# Changing a minibinder against a Bacillus PaaI family thioesterase

The target was a PaaI family thioesterase from Bacillus.

Target sequence: MGGFLASAADIMMAYAISSLLSDDNGFASIDLDTTFHRPAFEGMIEIKAEVERLGRTIGYVTAELVQNDKKVASCVSSVLIQQKSIILPKEDA

Starting binder: SNVILYATFPFKSPEALKAAQAVFRRLDELEKAGKSFKEAIRIIYEEASSSEGVRVLEFEIREDYGVLEFRTKFGLYMRLEEEIN

Predicted starting complex, target first:
């Protein structure tokens, strides 16, 4: 993972997916691709994260990172949707 | 239901990253405990309103909409919103 931009995008993408899953499901990343379009500098980085597709088994989430109205990076991730009872020892639905 | 997340970070601020992670973990904890998104942001709003270093900019709950917008110390801005059909 390539640094601050990727980390900030990753935490936002993770919650964006998690917020749309039922309590019985979680996810695991299949891939994460970050493209750096421009160098980022001291100042403020704006990030928008949203889910592009959410199927039964596969989700696709993106983030766009902007500084001074110019795209500095973009991230895409495919995730595997899986039942939380395998991962967490909580009650099953 | 559509959830859209916006945040603004000071570049390379580990404090802002930690603050954002804490908000998202708290939301996830509340939702796993059975709270809807709207109830979760209400609880975070109440916690934020009594905390130093957090300034709430907008909070609104309706049947088909919820929003919480705030700034923290360390320069983090967040806007969390949901529309429900």

All structures and outcomes here were computed, and none was confirmed by experiment.

Trial 1. The binder change A7E was modeled, and it appeared to impair binding relative to the starting design, which served as the template. In the binder's first strand, A7 had rested against target M12 and made a backbone hydrogen bond with target I47. Glutamate touched I47 but kept neither interaction. A charge was probably a poor match for these greasy neighbors.

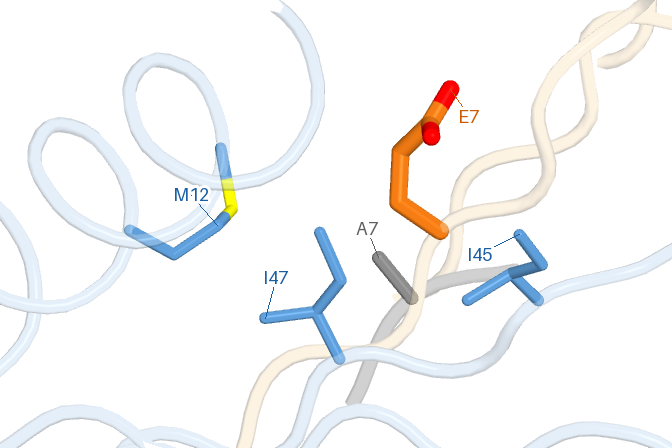
A7E beside target M12, I45 and I47, with the old side chain in gray, the new one in orange and target residues in blue. Here and below, any dashes link polar atoms that lie close in one sampled model; the description keeps to bonds found in a majority of the models.

Trial 2. With Y6E, A7F and G75H, predicted binding stayed about level with the template. The binder took a different pose, in which F7 lay against target F4, I45 and I47, and its backbone bond moved to I45. E6 left target K48 for M44 and the similarly charged E46, while H75, in the fourth strand, made no lasting contact. The template was kept.

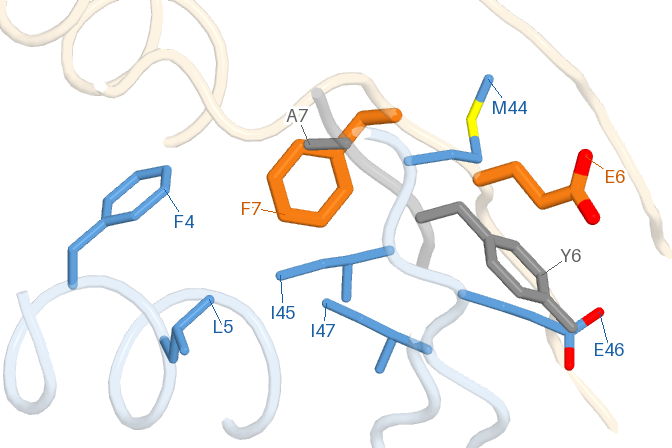
A7F and Y6E near target F4, M44, I45, E46 and I47, with the old binder overlaid on the new pose.

Trial 3. The expected effect of I4Q and A7K on affinity was strongly detrimental. The pose shifted, and binder position 4, in the first strand, gave up target K48 and only grazed F36. K7 lost alanine's contacts and found no stable replacement. This fit the idea that position 7 disliked charge, though the two changes were not separated.

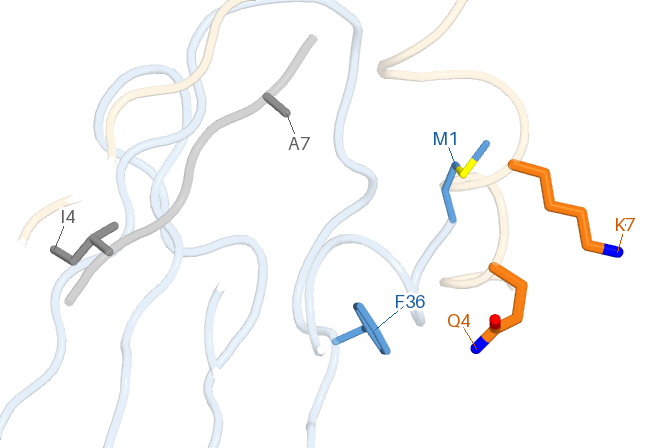
A7K and I4Q with target M1 and F36, the old binder overlaid on the new pose.

Trial 4. For S13W and F24H, the predicted verdict on binding was much worse. Binder S13, in a loop, had only brushed target F4, whereas F24, in the first helix, had leaned on target M12 and Y15. The variant could not be placed reliably on the target. Swapping that hydrophobic ring for a smaller, polar one may have hurt, but so may the bulky tryptophan.

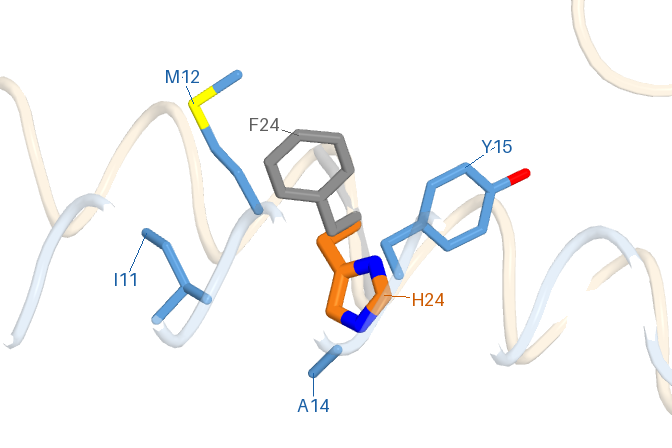
F24H laid onto the template's pose, near target I11, M12, A14 and Y15.

Trial 5. Modeled together, F9N, F11I and L27V appeared to weaken binding severely. Binder F9, in the first strand, had nestled among target F4, A8, M12 and I47. F11, in the following loop, had covered target F4, L5, A40 to E42 and I45, and L27, in the first helix, had met target Y15. No trustworthy pose emerged. Polar asparagine in a greasy site was a plausible cause, but not an isolated one.

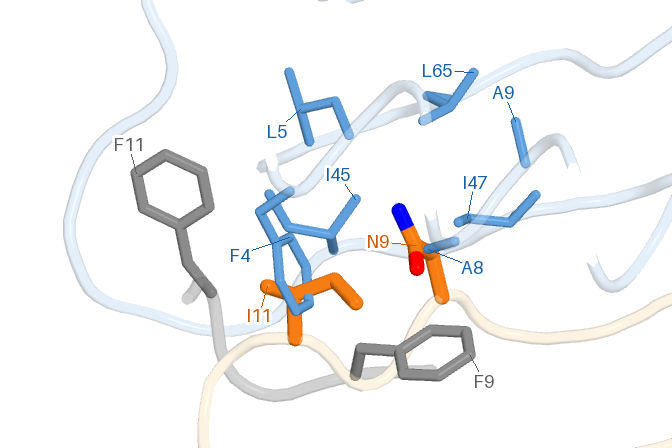
F9N and F11I laid onto the template's pose, near target F4, L5, A8, I45 and I47.

Trial 6. With F24R alone, predicted binding deteriorated. Arginine kept contact with target Y15 but left M12 for A14 and F27, and binder L17 lost target A8. The flexible, charged side chain seemed a poor substitute for a ring lying against the target's helix.

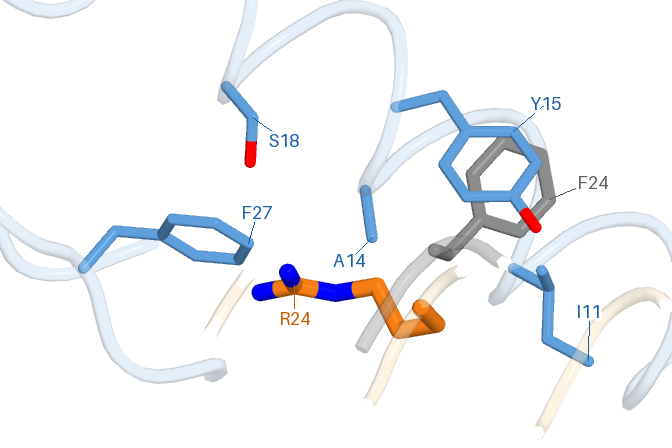
F24R near target A14, Y15 and F27, with the old binder overlaid on the new pose.

Trial 7. The computed effect of I4Q and E31H on affinity was beneficial. In the binder's first helix, E31 had offered just a hydrogen bond to target Y15. H31 sat against target A14, Y15 and F27, hydrogen-bonded to S18 and the A14 backbone, and bonded to Y15 through a backbone atom. Q4 moved from target K48 to E50. Histidine's ability to pack and hydrogen-bond at once may have helped, although neither change was tested alone. Both entered the template.

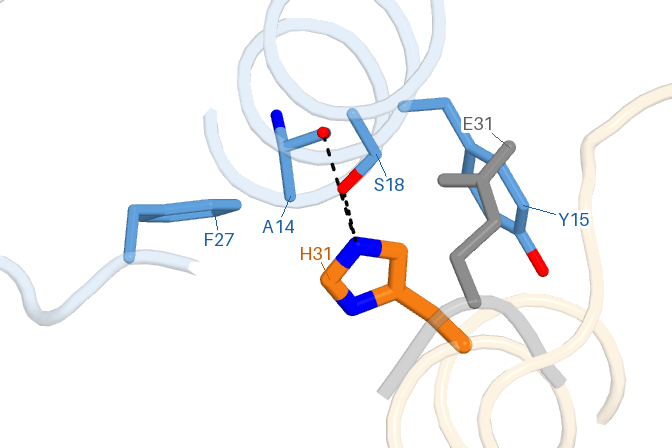
E31H among target A14, Y15, S18 and F27, with the old binder overlaid on the new pose.

Trial 8. For N2Q, Q21G and F24W, modeled binding worsened. Q2, near the start of the binder's first strand, gained target L20 and a backbone bond with V51. W24 kept phenylalanine's contacts with target A8, I11 and M12 and added F4. However, G21 largely let go of target F4, and binder L17 lost target M1. Glycine may also have loosened the first helix, offsetting the added contacts.

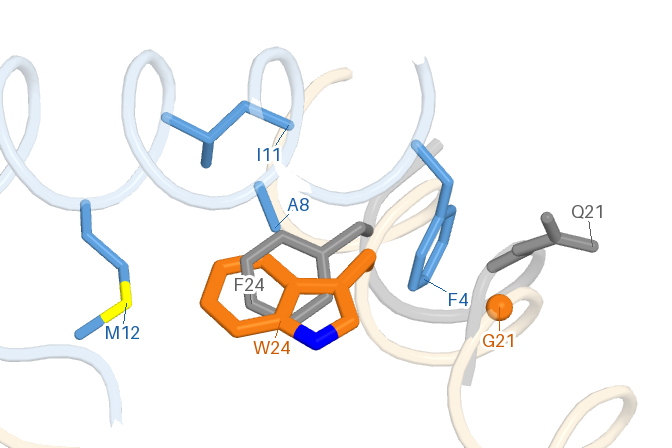
F24W and Q21G beside target F4, A8, I11 and M12.

Trial 9. When F9M and A40P were modeled, binding appeared to suffer badly. Binder F9 had touched target F4, A8 and I47, and binder A40, in the second helix, had touched target Y15. The variant had no dependable pose. Proline tends to disrupt helices and methionine is at least hydrophobic, so A40P was the likelier suspect, though this remained an inference.

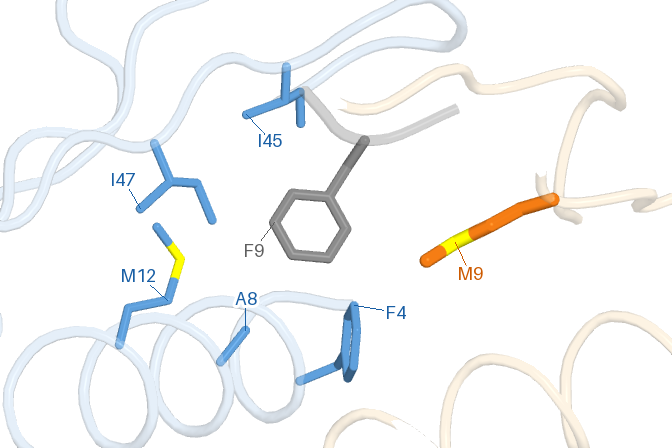
F9M laid onto the template's pose, near target F4, A8, M12, I45 and I47.

Trial 10. With Q4D, predicted binding was essentially unchanged. Binder Q4 had lain against target E50. Aspartate formed a salt bridge with target K48 but remained close to the negative E50, so attraction and repulsion may have canceled. Glutamine stayed in the template.

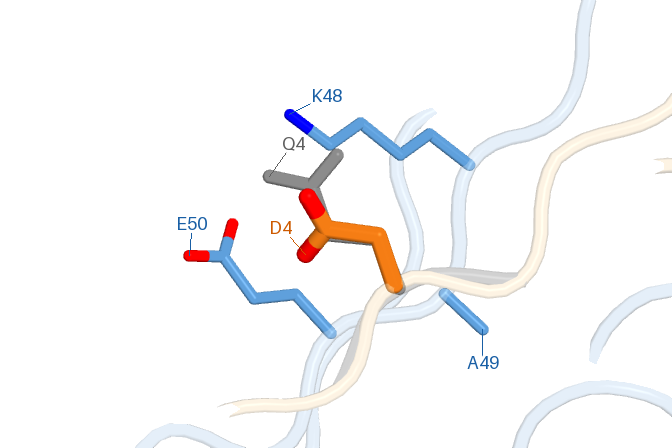
Q4D beside target K48, A49 and E50.

Trial 11. The expected effect of V3K, H31Y and L80S on affinity was detrimental. In the binder's first strand, K3 kept valine's contacts with target A16, L20 and V51 and added S19. Y31 preserved most of histidine's interactions but lost the hydrogen bond to the target's A14 backbone. S80, in the fourth strand, gave up a faint contact with target S19. The missing bond or the new charge beside nonpolar residues could each have mattered.

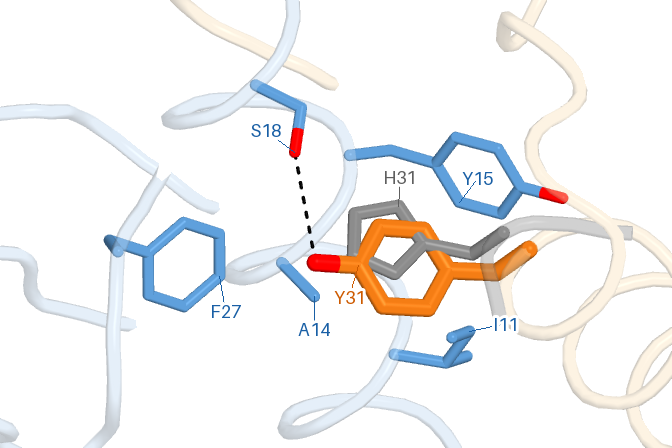
H31Y among target I11, A14, Y15, S18 and F27.

Trial 12. For F11S and F24K, the computed verdict on binding was far worse. The pose shifted. Binder S11 hydrogen-bonded to the backbone of target F41 and G43 but lost F4 and L5. K24 abandoned target A8, I11 and M12 for A14 and Y15, much as arginine had strayed. New hydrogen bonds apparently could not repay the loss of hydrophobic packing at two sites.

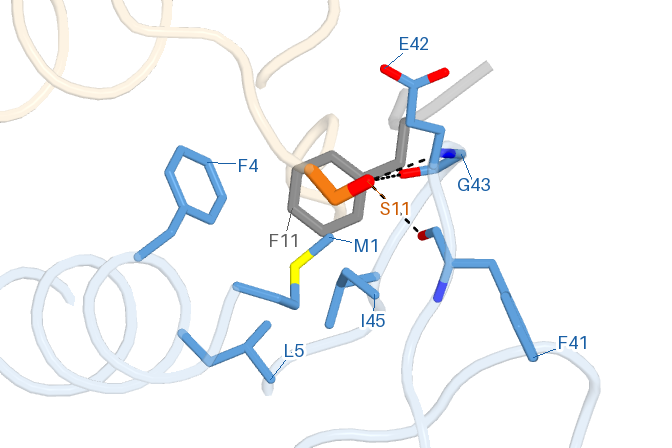
F11S near target M1, F4, L5, F41, G43 and I45.

Trial 13. The single change F9L was modeled, and it appeared to leave binding about the same. Binder L9 no longer reached target F4 or A8, but it held on to I47 and the backbone bond with I45. An aromatic ring therefore seemed unnecessary here, provided a suitable hydrophobic side chain took its place. The template retained F9.

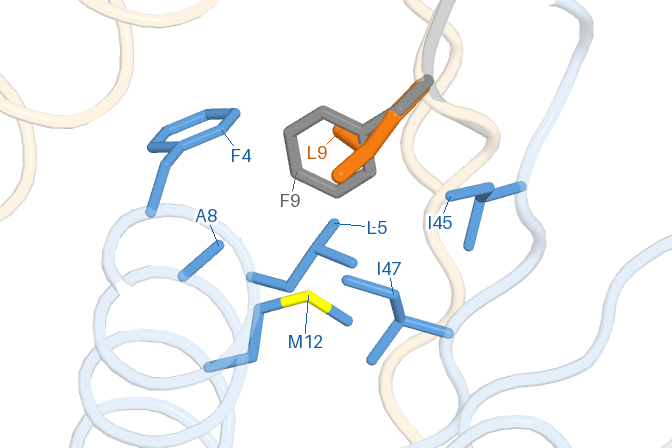
F9L among target F4, L5, A8, M12, I45 and I47.

Trial 14. With L5M, F11I and K12D, predicted binding improved. In the binder's first strand, M5 kept target M12 and the backbone bond with A49 while reaching Y15. Binder I11 traded target F4 and L5 for F41 and E42, keeping M1, I45 and the backbone bond with G43, and binder F9 picked up target L5. D12, in the loop, stayed marginal, like the lysine before it. All three changes joined the template without individual credit, though the result suggested that F11I alone had not caused the loss in trial 5.

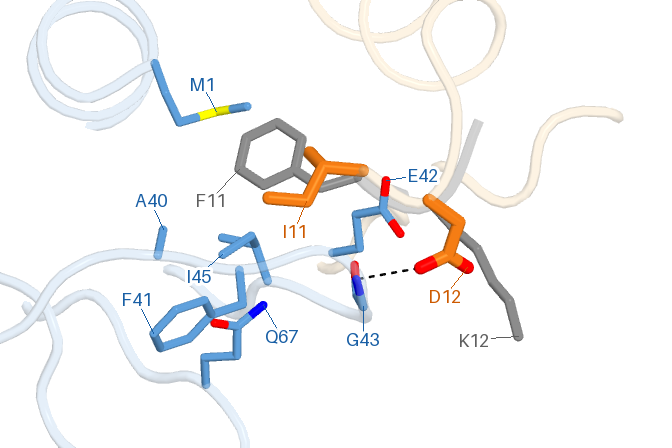
F11I and K12D near target M1, F41, E42, G43 and I45.

Trial 15. The predicted effect of V3F and F37V on affinity was unfavorable. Binder F3 kept target L20 and the backbone bond with V51, but lost valine's packing against A16 and V51. V37, in the second helix, still touched target Y15, yet binder H31 lost its hydrogen bonds to target A14 and S18. Either change in size might have unsettled the fit along the target's helix.

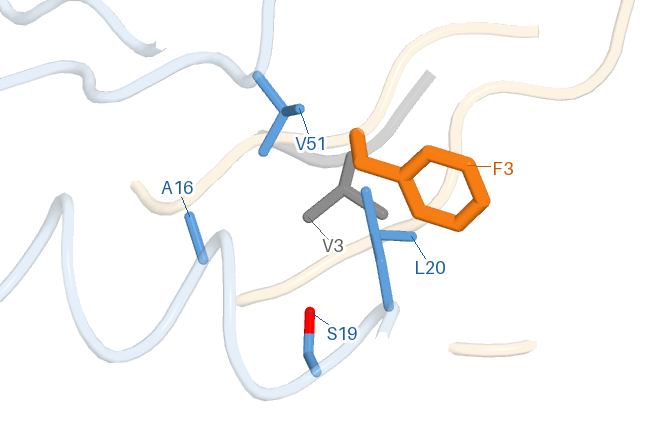
V3F beside target A16, S19, L20 and V51.

Trial 16. For Y6K, the modeled verdict on binding was an improvement. Tyrosine, in the binder's first strand, had only skimmed target M12 and E46 to K48, whereas lysine settled against K48. Binder M5 gained target A16, I11 gained target A40 and Y77 gained target M44, while a few contacts, including binder V3's backbone bond with target V51, disappeared. Pairing two lysines did not obviously explain the gain, which may have come from the wider readjustment. Y6K entered the template.

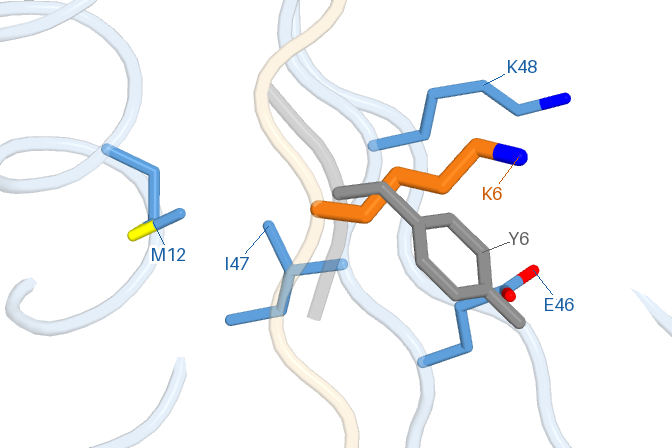
Y6K near target M12, E46, I47 and K48.

The best design carried I4Q, L5M, Y6K, F11I, K12D and E31H. It had a confidently modeled interface and was predicted to bind far better than the starting design.

Final binder: SNVQMKATFPIDSPEALKAAQAVFRRLDELHKAGKSFKEAIRIIYEEASSSEGVRVLEFEIREDYGVLEFRTKFGLYMRLEEEIN

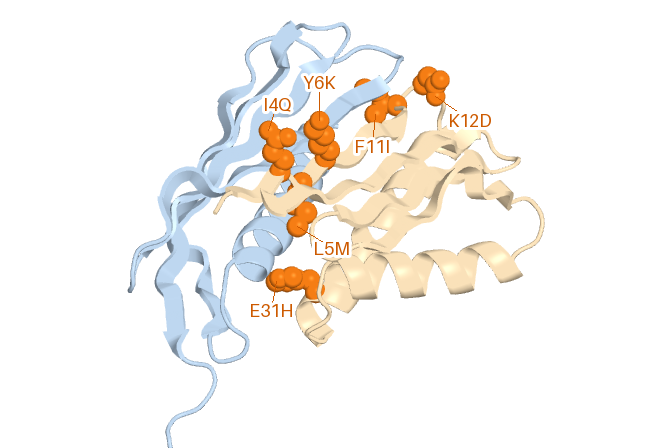
The final complex, with the target in pale blue, the binder in pale orange and the changed side chains as orange spheres.

The predictions favored a binder that paired its first strand with the target's, through backbone bonds from binder positions 5, 7, 9 and 11 to target A49, I47, I45 and G43. The preferred side chains along that stretch were nonpolar: valine at 3, methionine at 5, alanine at 7, phenylalanine or leucine at 9, and isoleucine at 11. Positions 4 and 6, facing target K48 and E50, accepted polar or charged residues, with glutamine and lysine in the best design.

Against the target's helix, the predictions favored phenylalanine at binder position 24, covering target F4, A8, I11 and M12, and histidine at 31, combining packing with hydrogen bonds around target A14, Y15 and S18. Binder L27, F37 and A40 also surrounded target Y15.

The clearest thing to avoid was charge at binder positions 7 and 24, where single changes lowered predicted binding. Polar residues at 9 or 11, lysine or phenylalanine at 3, and glycine or proline within the helices also appeared in poorer designs, but only alongside other changes, so those warnings were less certain.